A binder to the BON domain-containing protein of Actinoplanes missouriensis faces a chemically mixed site. The target's β-strands present aliphatic and aromatic side chains beside arginine, histidine, serine and glutamate, so covering the nonpolar surface also means displacing water from polar groups. The binder here is a nanobody (VHH) that meets these strands with all three complementarity-determining regions (CDRs).

Target sequence: MRLTLASIAAAGEAITGNDAEEMISSIRAAFAAESEIEHVSVRIRTGFIAVGIFTVAAETARTNSCIRGVLERLGFANYSIRNVPLPEVVLEENSR

Starting nanobody: QVQLQESGGGLVQAGGSLKLSCTASGLTEDTILTGWFRQIARKKREFVASIFVDDGTTNYLDSVKGRFIISRDDAKNTLYLQMNSLKPEDTAVYYCAALTLLPTESSVNWYIYWGQGTQVTVSS

Predicted structure:
């Protein structure tokens, strides 16, 4: 299992209440349609949306292409993607 | 600050059972995943089991699937690992872990908090 982190730059205002839950549900549903994806965790913050995507072990390029496709179909154009291999995580990474 | 403390390790005969506990403090809404890793002598720390905080979805290392059961008690902020049908190759230091988002103004980072570890020794 592999973790990929997506950070979506949110334009405009903070999303709260029912709008936030609708956004989270929409993102989860779009990723759940992809067979390679085991789990999606979504957190909405001021200025960005954090998405943790957990996949079956596959090539990084294939996983990133799948995630880009989902994010673009949802209408997100300003995002970053970073892969995090869980078995190789070192204590207190310098990335703080 | 996240703090994790394991307990319940010890010496057990092959085929036996142990239940590990991990008491957590300082967890936030940014904690996504909690789980167990183990370090077998002279090897890298390997994933054992995880449970997602938001929906309770579990994942297991293939070699422990069907023998180990991860669970959480949210009221006690405690993570458990029930280990059944233990084998000598399960001998390791077991670590509790919490995966947390650490958002910054310029990027989003992930950080893993670790416990001190608890020794599990399975004798043949």

Residues are numbered sequentially along each chain, not by an antibody scheme. Each variant is made from and compared with the incumbent, the best design so far. All structures and binding effects are computed rather than measured, and may be mistaken.

## Variant 1: Asp30Tyr and Ile112Phe

Tyrosine replaces Asp30 in CDR1, which forms a salt bridge with target Arg45, and phenylalanine replaces Ile112 in CDR3, which grazes target Val89. Together the edits compromise predicted affinity. The variant cannot be placed on the target reliably. Loss of the salt bridge is a plausible cause, but the two edits cannot be separated.

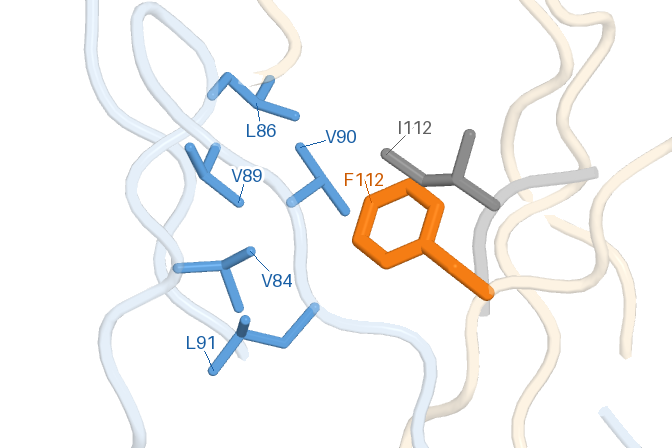
Ile112Phe near target Val84, Leu86 and Val89, with the old side chain gray, the new one orange and target residues blue. In every panel, a dashed line is a polar contact in that particular model; the discussion ignores those that don't recur across predictions.

## Variant 2: Pro103Phe

The binder is changed by Pro103Phe in CDR3, where proline rests against target Phe48. What follows is a predicted enhancement of binding, and this variant becomes the incumbent. Phe103 keeps that contact and also reaches target Arg43, Arg45 and Ala50. An aromatic ring probably suits this patch because it can both cover nonpolar surface and lie against arginine side chains.

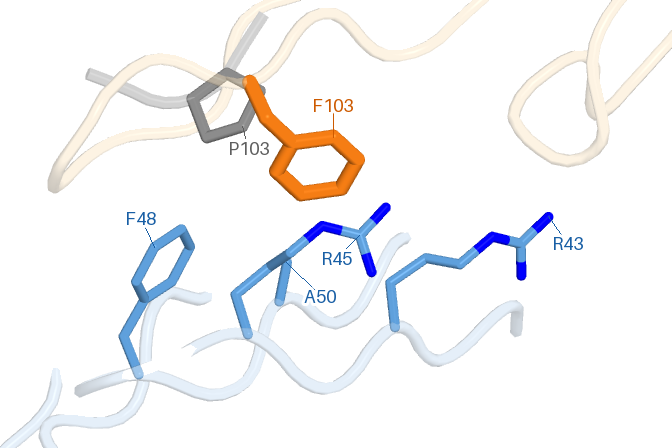
Pro103Phe with target Arg43, Arg45, Phe48 and Ala50.

## Variant 3: Phe52Ile

Phe52Ile shrinks a CDR2 residue that contacts target Met1, His39 and Phe54. In the incumbent, the edit seems favorable to modelled binding, and it is carried forward. Ile52 still meets His39 and Phe54, while binder Asp54 gains bonds to target Ser41 and Arg43, and binder Glu29 pairs with target Arg45. The smaller side chain may let nearby polar groups settle closer.

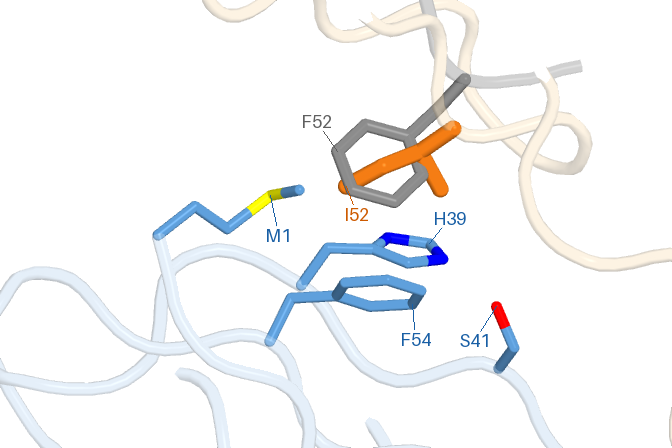
Phe52Ile with target Met1, His39, Ser41 and Phe54.

## Variant 4: Ile32Tyr

Consider Ile32Tyr in CDR1, where isoleucine lies against target Leu3, Ser41 and Phe54. Predicted affinity is lowered, and the incumbent stands. Tyrosine touches the same residues, but the binder shifts and loses contacts elsewhere, including that of its Leu33 with target Met1. The ring is probably too bulky to fit without displacing its neighbors.

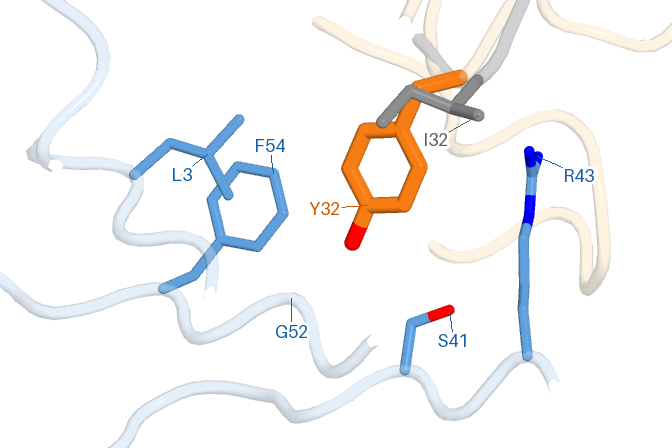
Ile32Tyr with target Leu3, Ser41 and Phe54, the old binder laid onto the new pose.

## Variant 5: Leu101Ser

Leu101Ser puts a small polar residue in CDR3, where leucine contacts target Leu5 and Arg43. The edit severely compromises predicted affinity and is dropped. No dependable binding geometry emerges, so the cause can only be inferred: serine probably leaves uncovered the nonpolar surface that leucine buries.

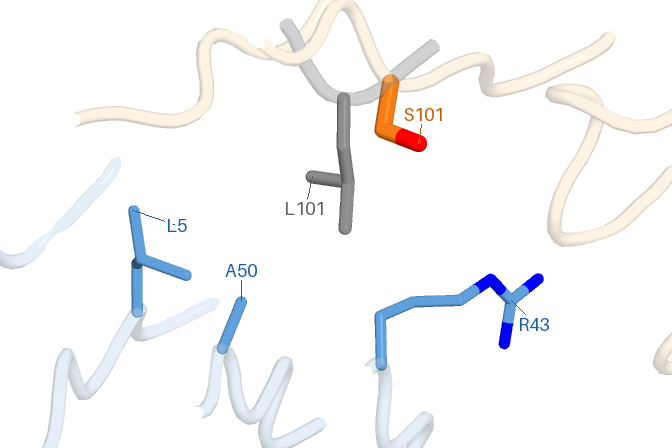
Leu101Ser with target Leu5, Arg43 and Ala50.

## Variant 6: Asp30Asn

The binder is changed by Asp30Asn, which neutralizes the CDR1 partner of target Arg45. The predicted consequence is impaired binding, so aspartate stays. Asn30 only brushes target Arg43, and binder Glu29 also loses its salt bridge to Arg45. Because asparagine is close to aspartate in size, the missing charge is the likely cause.

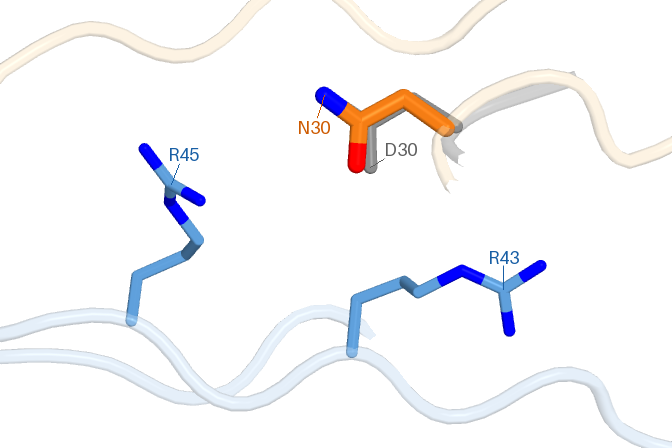
Asp30Asn with target Arg43 and Arg45.

## Variant 7: Ile112Thr

Ile112Thr alters a CDR3 residue in marginal contact with target Pro85 and Leu86. The edit appears inconsequential for predicted binding and is not adopted. Threonine makes no persistent contact with the target, which suggests that little is at stake at this peripheral position.

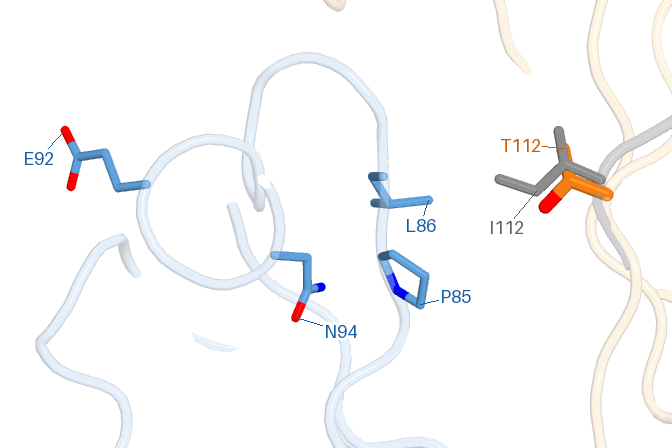
Ile112Thr with target Pro85, Leu86, Glu92 and Asn94.

## Variant 8: Asp55Asn

Consider Asp55Asn in CDR2, where aspartate lies against target His39 and hydrogen-bonds to it. Predicted affinity is raised, and the edit is kept. Asparagine preserves both interactions, while target Leu5 gains contact with binder Trp110 and loses it with binder Val108. The contacts do not clearly explain the gain, though a neutral amide may be cheaper to bury near target Glu38.

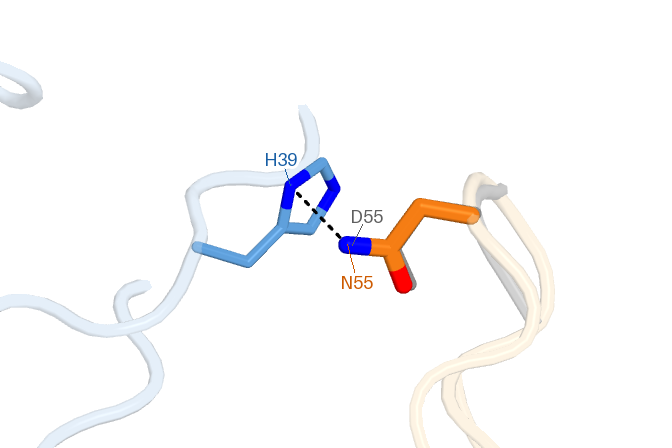
Asp55Asn with target His39.

## Variant 9: Thr31Val and Thr57Lys

Valine replaces Thr31 in CDR1, which skims target Arg43, and lysine replaces Thr57 in CDR2, which contacts target Glu38. The pair boosts predicted affinity, and both edits enter the incumbent. Val31 makes a backbone hydrogen bond with Arg43, and Lys57 lies against Glu38. Valine may steady the loop, and lysine may offer charge complementarity, although no salt bridge appears. Neither edit can be credited alone.

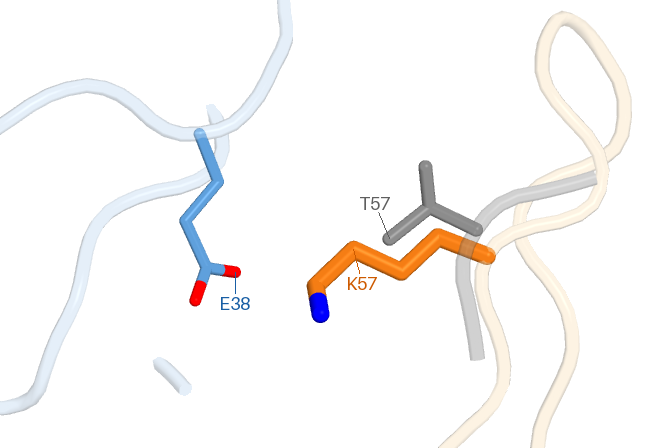
Thr57Lys with target Glu38.

## Variant 10: Leu101Trp

The binder is changed by Leu101Trp, which enlarges the CDR3 residue lying on target Leu5 and Arg43. Impairment follows for modelled binding, and leucine is retained. Tryptophan leaves Leu5 and spreads over target Ser41, Arg43, Ala50, Val51 and Gly52. Binder Glu29 and Val31 lose their backbone hydrogen bonds to Arg43, and binder Asp30 switches from target Arg45 to Arg43. The indole may crowd CDR1 as that loop is presently composed.

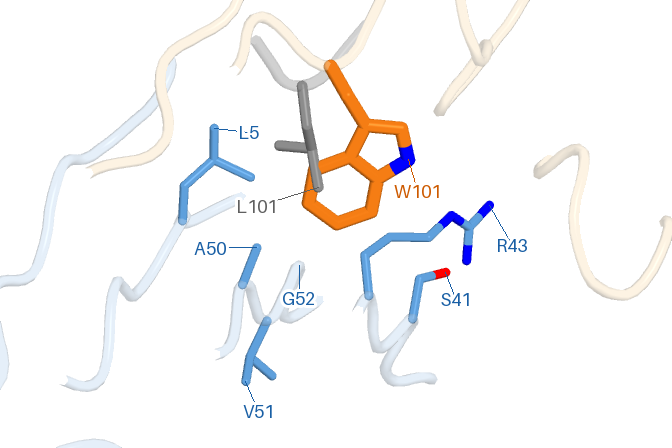
Leu101Trp with target Leu5, Ser41, Arg43, Ala50, Val51 and Gly52.

## Variant 11: Asp30Gln

Asp30Gln substitutes a longer, neutral side chain for the CDR1 carboxylate paired with target Arg45. In the incumbent, it seems strongly unfavorable to predicted binding and is set aside. Gln30 finds no lasting partner, and binder Val31 loses its backbone hydrogen bond to target Arg43. As with asparagine, an amide apparently cannot stand in for the charge.

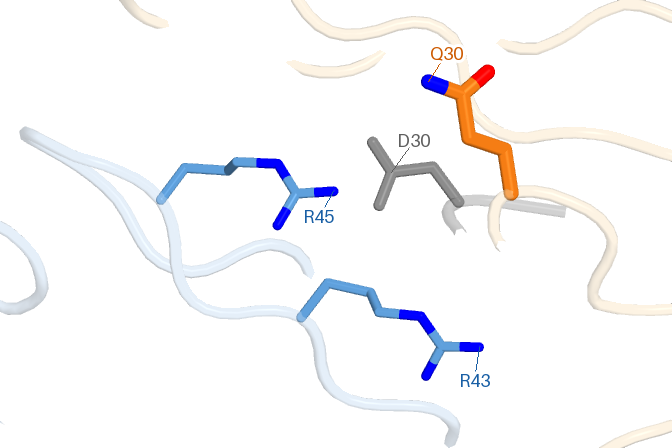
Asp30Gln with target Arg43 and Arg45.

## Variant 12: Trp110Tyr

Consider Trp110Tyr in CDR3, where tryptophan spans target Leu5, Arg82, Val84 and Pro85. Expected affinity is lowered sharply, and the incumbent is unchanged. Tyrosine retains Arg82 and Val84 but no longer meets Leu5 or Pro85. A single ring is probably too small to bridge this surface.

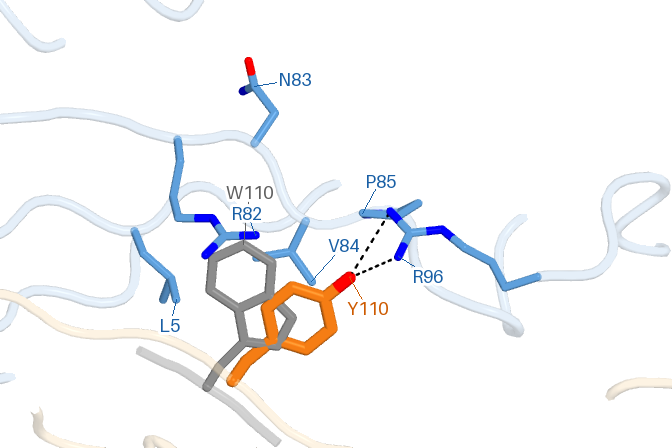
Trp110Tyr with target Leu5, Arg82, Val84 and Pro85.

## Variant 13: Ser106Gly

Ser106Gly removes a CDR3 side chain that makes only glancing contact with target Phe48. The edit greatly compromises computed affinity and is not kept. Glycine has no stable target contact, and binder Phe103 loses its packing against target Arg43. These changes hardly account for so large an effect, but glycine may loosen the loop that positions Phe103.

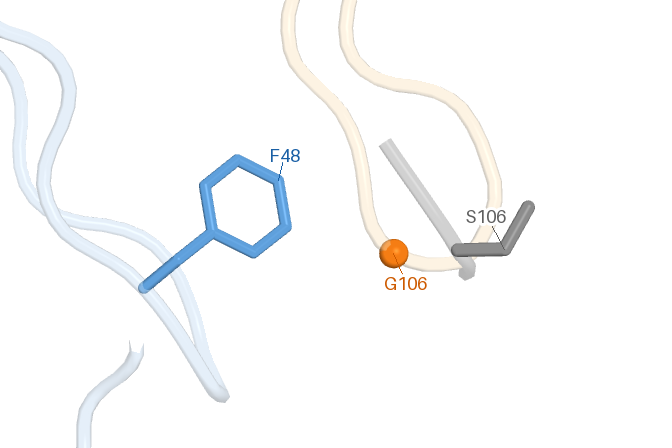
Ser106Gly with target Phe48.

## Variant 14: Asp54Asn

The binder is changed by Asp54Asn in CDR2, where aspartate hydrogen-bonds to target Ser41 and forms a salt bridge with target Arg43. A large impairment of binding is predicted, and aspartate remains. Asn54 only grazes target Glu38 and His39. The binder shifts, and CDR1 trades its bonds to target Arg43 and Arg45 for a different set. The carboxylate probably helps hold both loops in register.

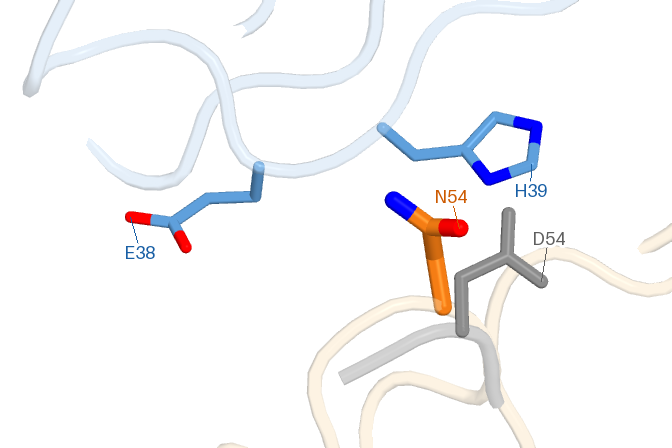
Asp54Asn with target Glu38 and His39, the old binder laid onto the new pose.

## Variant 15: Thr104Asp

Thr104Asp adds a charge at a CDR3 position that lightly touches target Phe48. It seems unfavorable to modelled binding and is discarded. Aspartate touches Phe48 just as lightly, so the contacts offer no explanation. Partly desolvating an unpaired carboxylate is one possible cost.

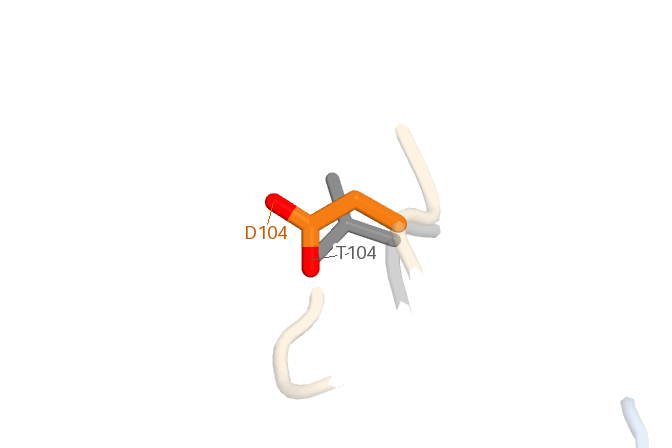
Thr104Asp, with no target residue close enough to be drawn.

## Variant 16: Ile32Leu and Leu101Trp

Consider Ile32Leu together with Leu101Trp. Binder Ile32 contacts target Leu3, Ser41 and Phe54, and binder Leu101 contacts target Leu5 and Arg43. Predicted affinity is neither appreciably raised nor lowered, so the incumbent holds. Leu32 keeps Leu3 and Phe54 but releases Ser41, while Trp101 makes the same contacts as in variant 10, including Ser41. Leu32 thus appears to offset the cost of tryptophan, perhaps by making room for it, even though the same CDR1 bonds are lost.

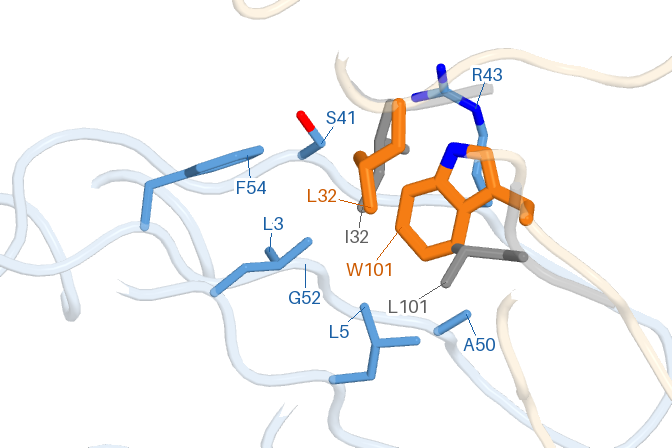
Ile32Leu and Leu101Trp with target Leu3, Leu5, Ser41, Arg43 and Phe54.

## Variant 17: Asp54Gln

Asp54Gln lengthens and neutralizes the CDR2 residue bonded to target Ser41 and Arg43. The edit heavily compromises predicted affinity and is rejected. The binder adopts a different pose, in which Gln54 hydrogen-bonds to target His39 and the backbone of target Val40. These bonds apparently cannot replace those of the short, charged side chain.

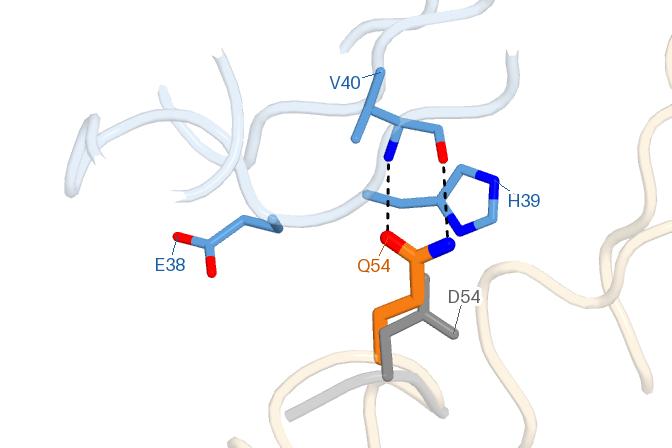
Asp54Gln with target Glu38, His39 and Val40, the old binder laid onto the new pose.

## The resulting design and the preferences of the site

The best design overall is variant 9, which carries Thr31Val, Phe52Ile, Asp55Asn, Thr57Lys and Pro103Phe. It is predicted to bind far better than the starting nanobody, and its interface is modelled with confidence.

Final sequence: QVQLQESGGGLVQAGGSLKLSCTASGLTEDVILTGWFRQIARKKREFVASIIVDNGKTNYLDSVKGRFIISRDDAKNTLYLQMNSLKPEDTAVYYCAALTLLFTESSVNWYIYWGQGTQVTVSS

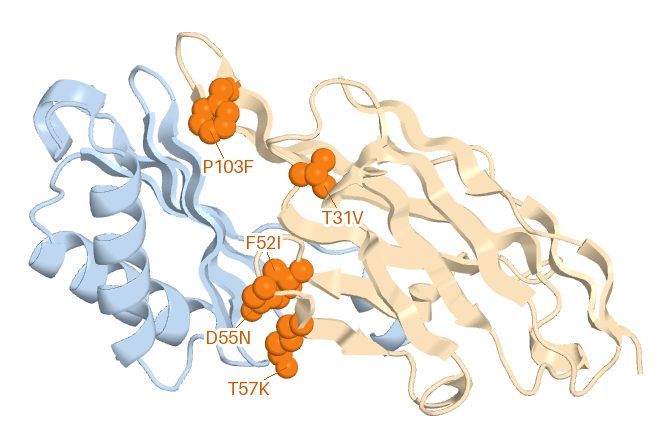
The whole final complex, with the target pale blue, the binder pale orange and side chains that differ from the start as orange spheres.

The predictions favor charge where it has a specific partner. Binder Asp30 and Asp54 pair with target Arg45 and Arg43, respectively, and neither tolerates an amide. At binder position 55, against target His39, neutral asparagine is preferred instead. Binder Val31 and Lys57 are supported only as a pair.

For nonpolar contacts, the predictions favor a size matched to each position. Large aromatic residues suit binder position 103, where phenylalanine meets target Phe48 and the neighboring arginines, and position 110, where tryptophan reaches from target Leu5 to Pro85. Aliphatic residues suit binder positions 32 and 52, around target Phe54, and position 101, where tryptophan matches leucine only when accompanied by Leu32.

The binder changes to avoid, on this computed evidence, are neutralizing Asp30 or Asp54, shrinking Leu101 or Trp110, and placing an aromatic ring at 32 or 52. Sparse contact is no guarantee that a position is free to vary: threonine is tolerated at 112, but aspartate at 104 and especially glycine at 106 are predicted to weaken binding.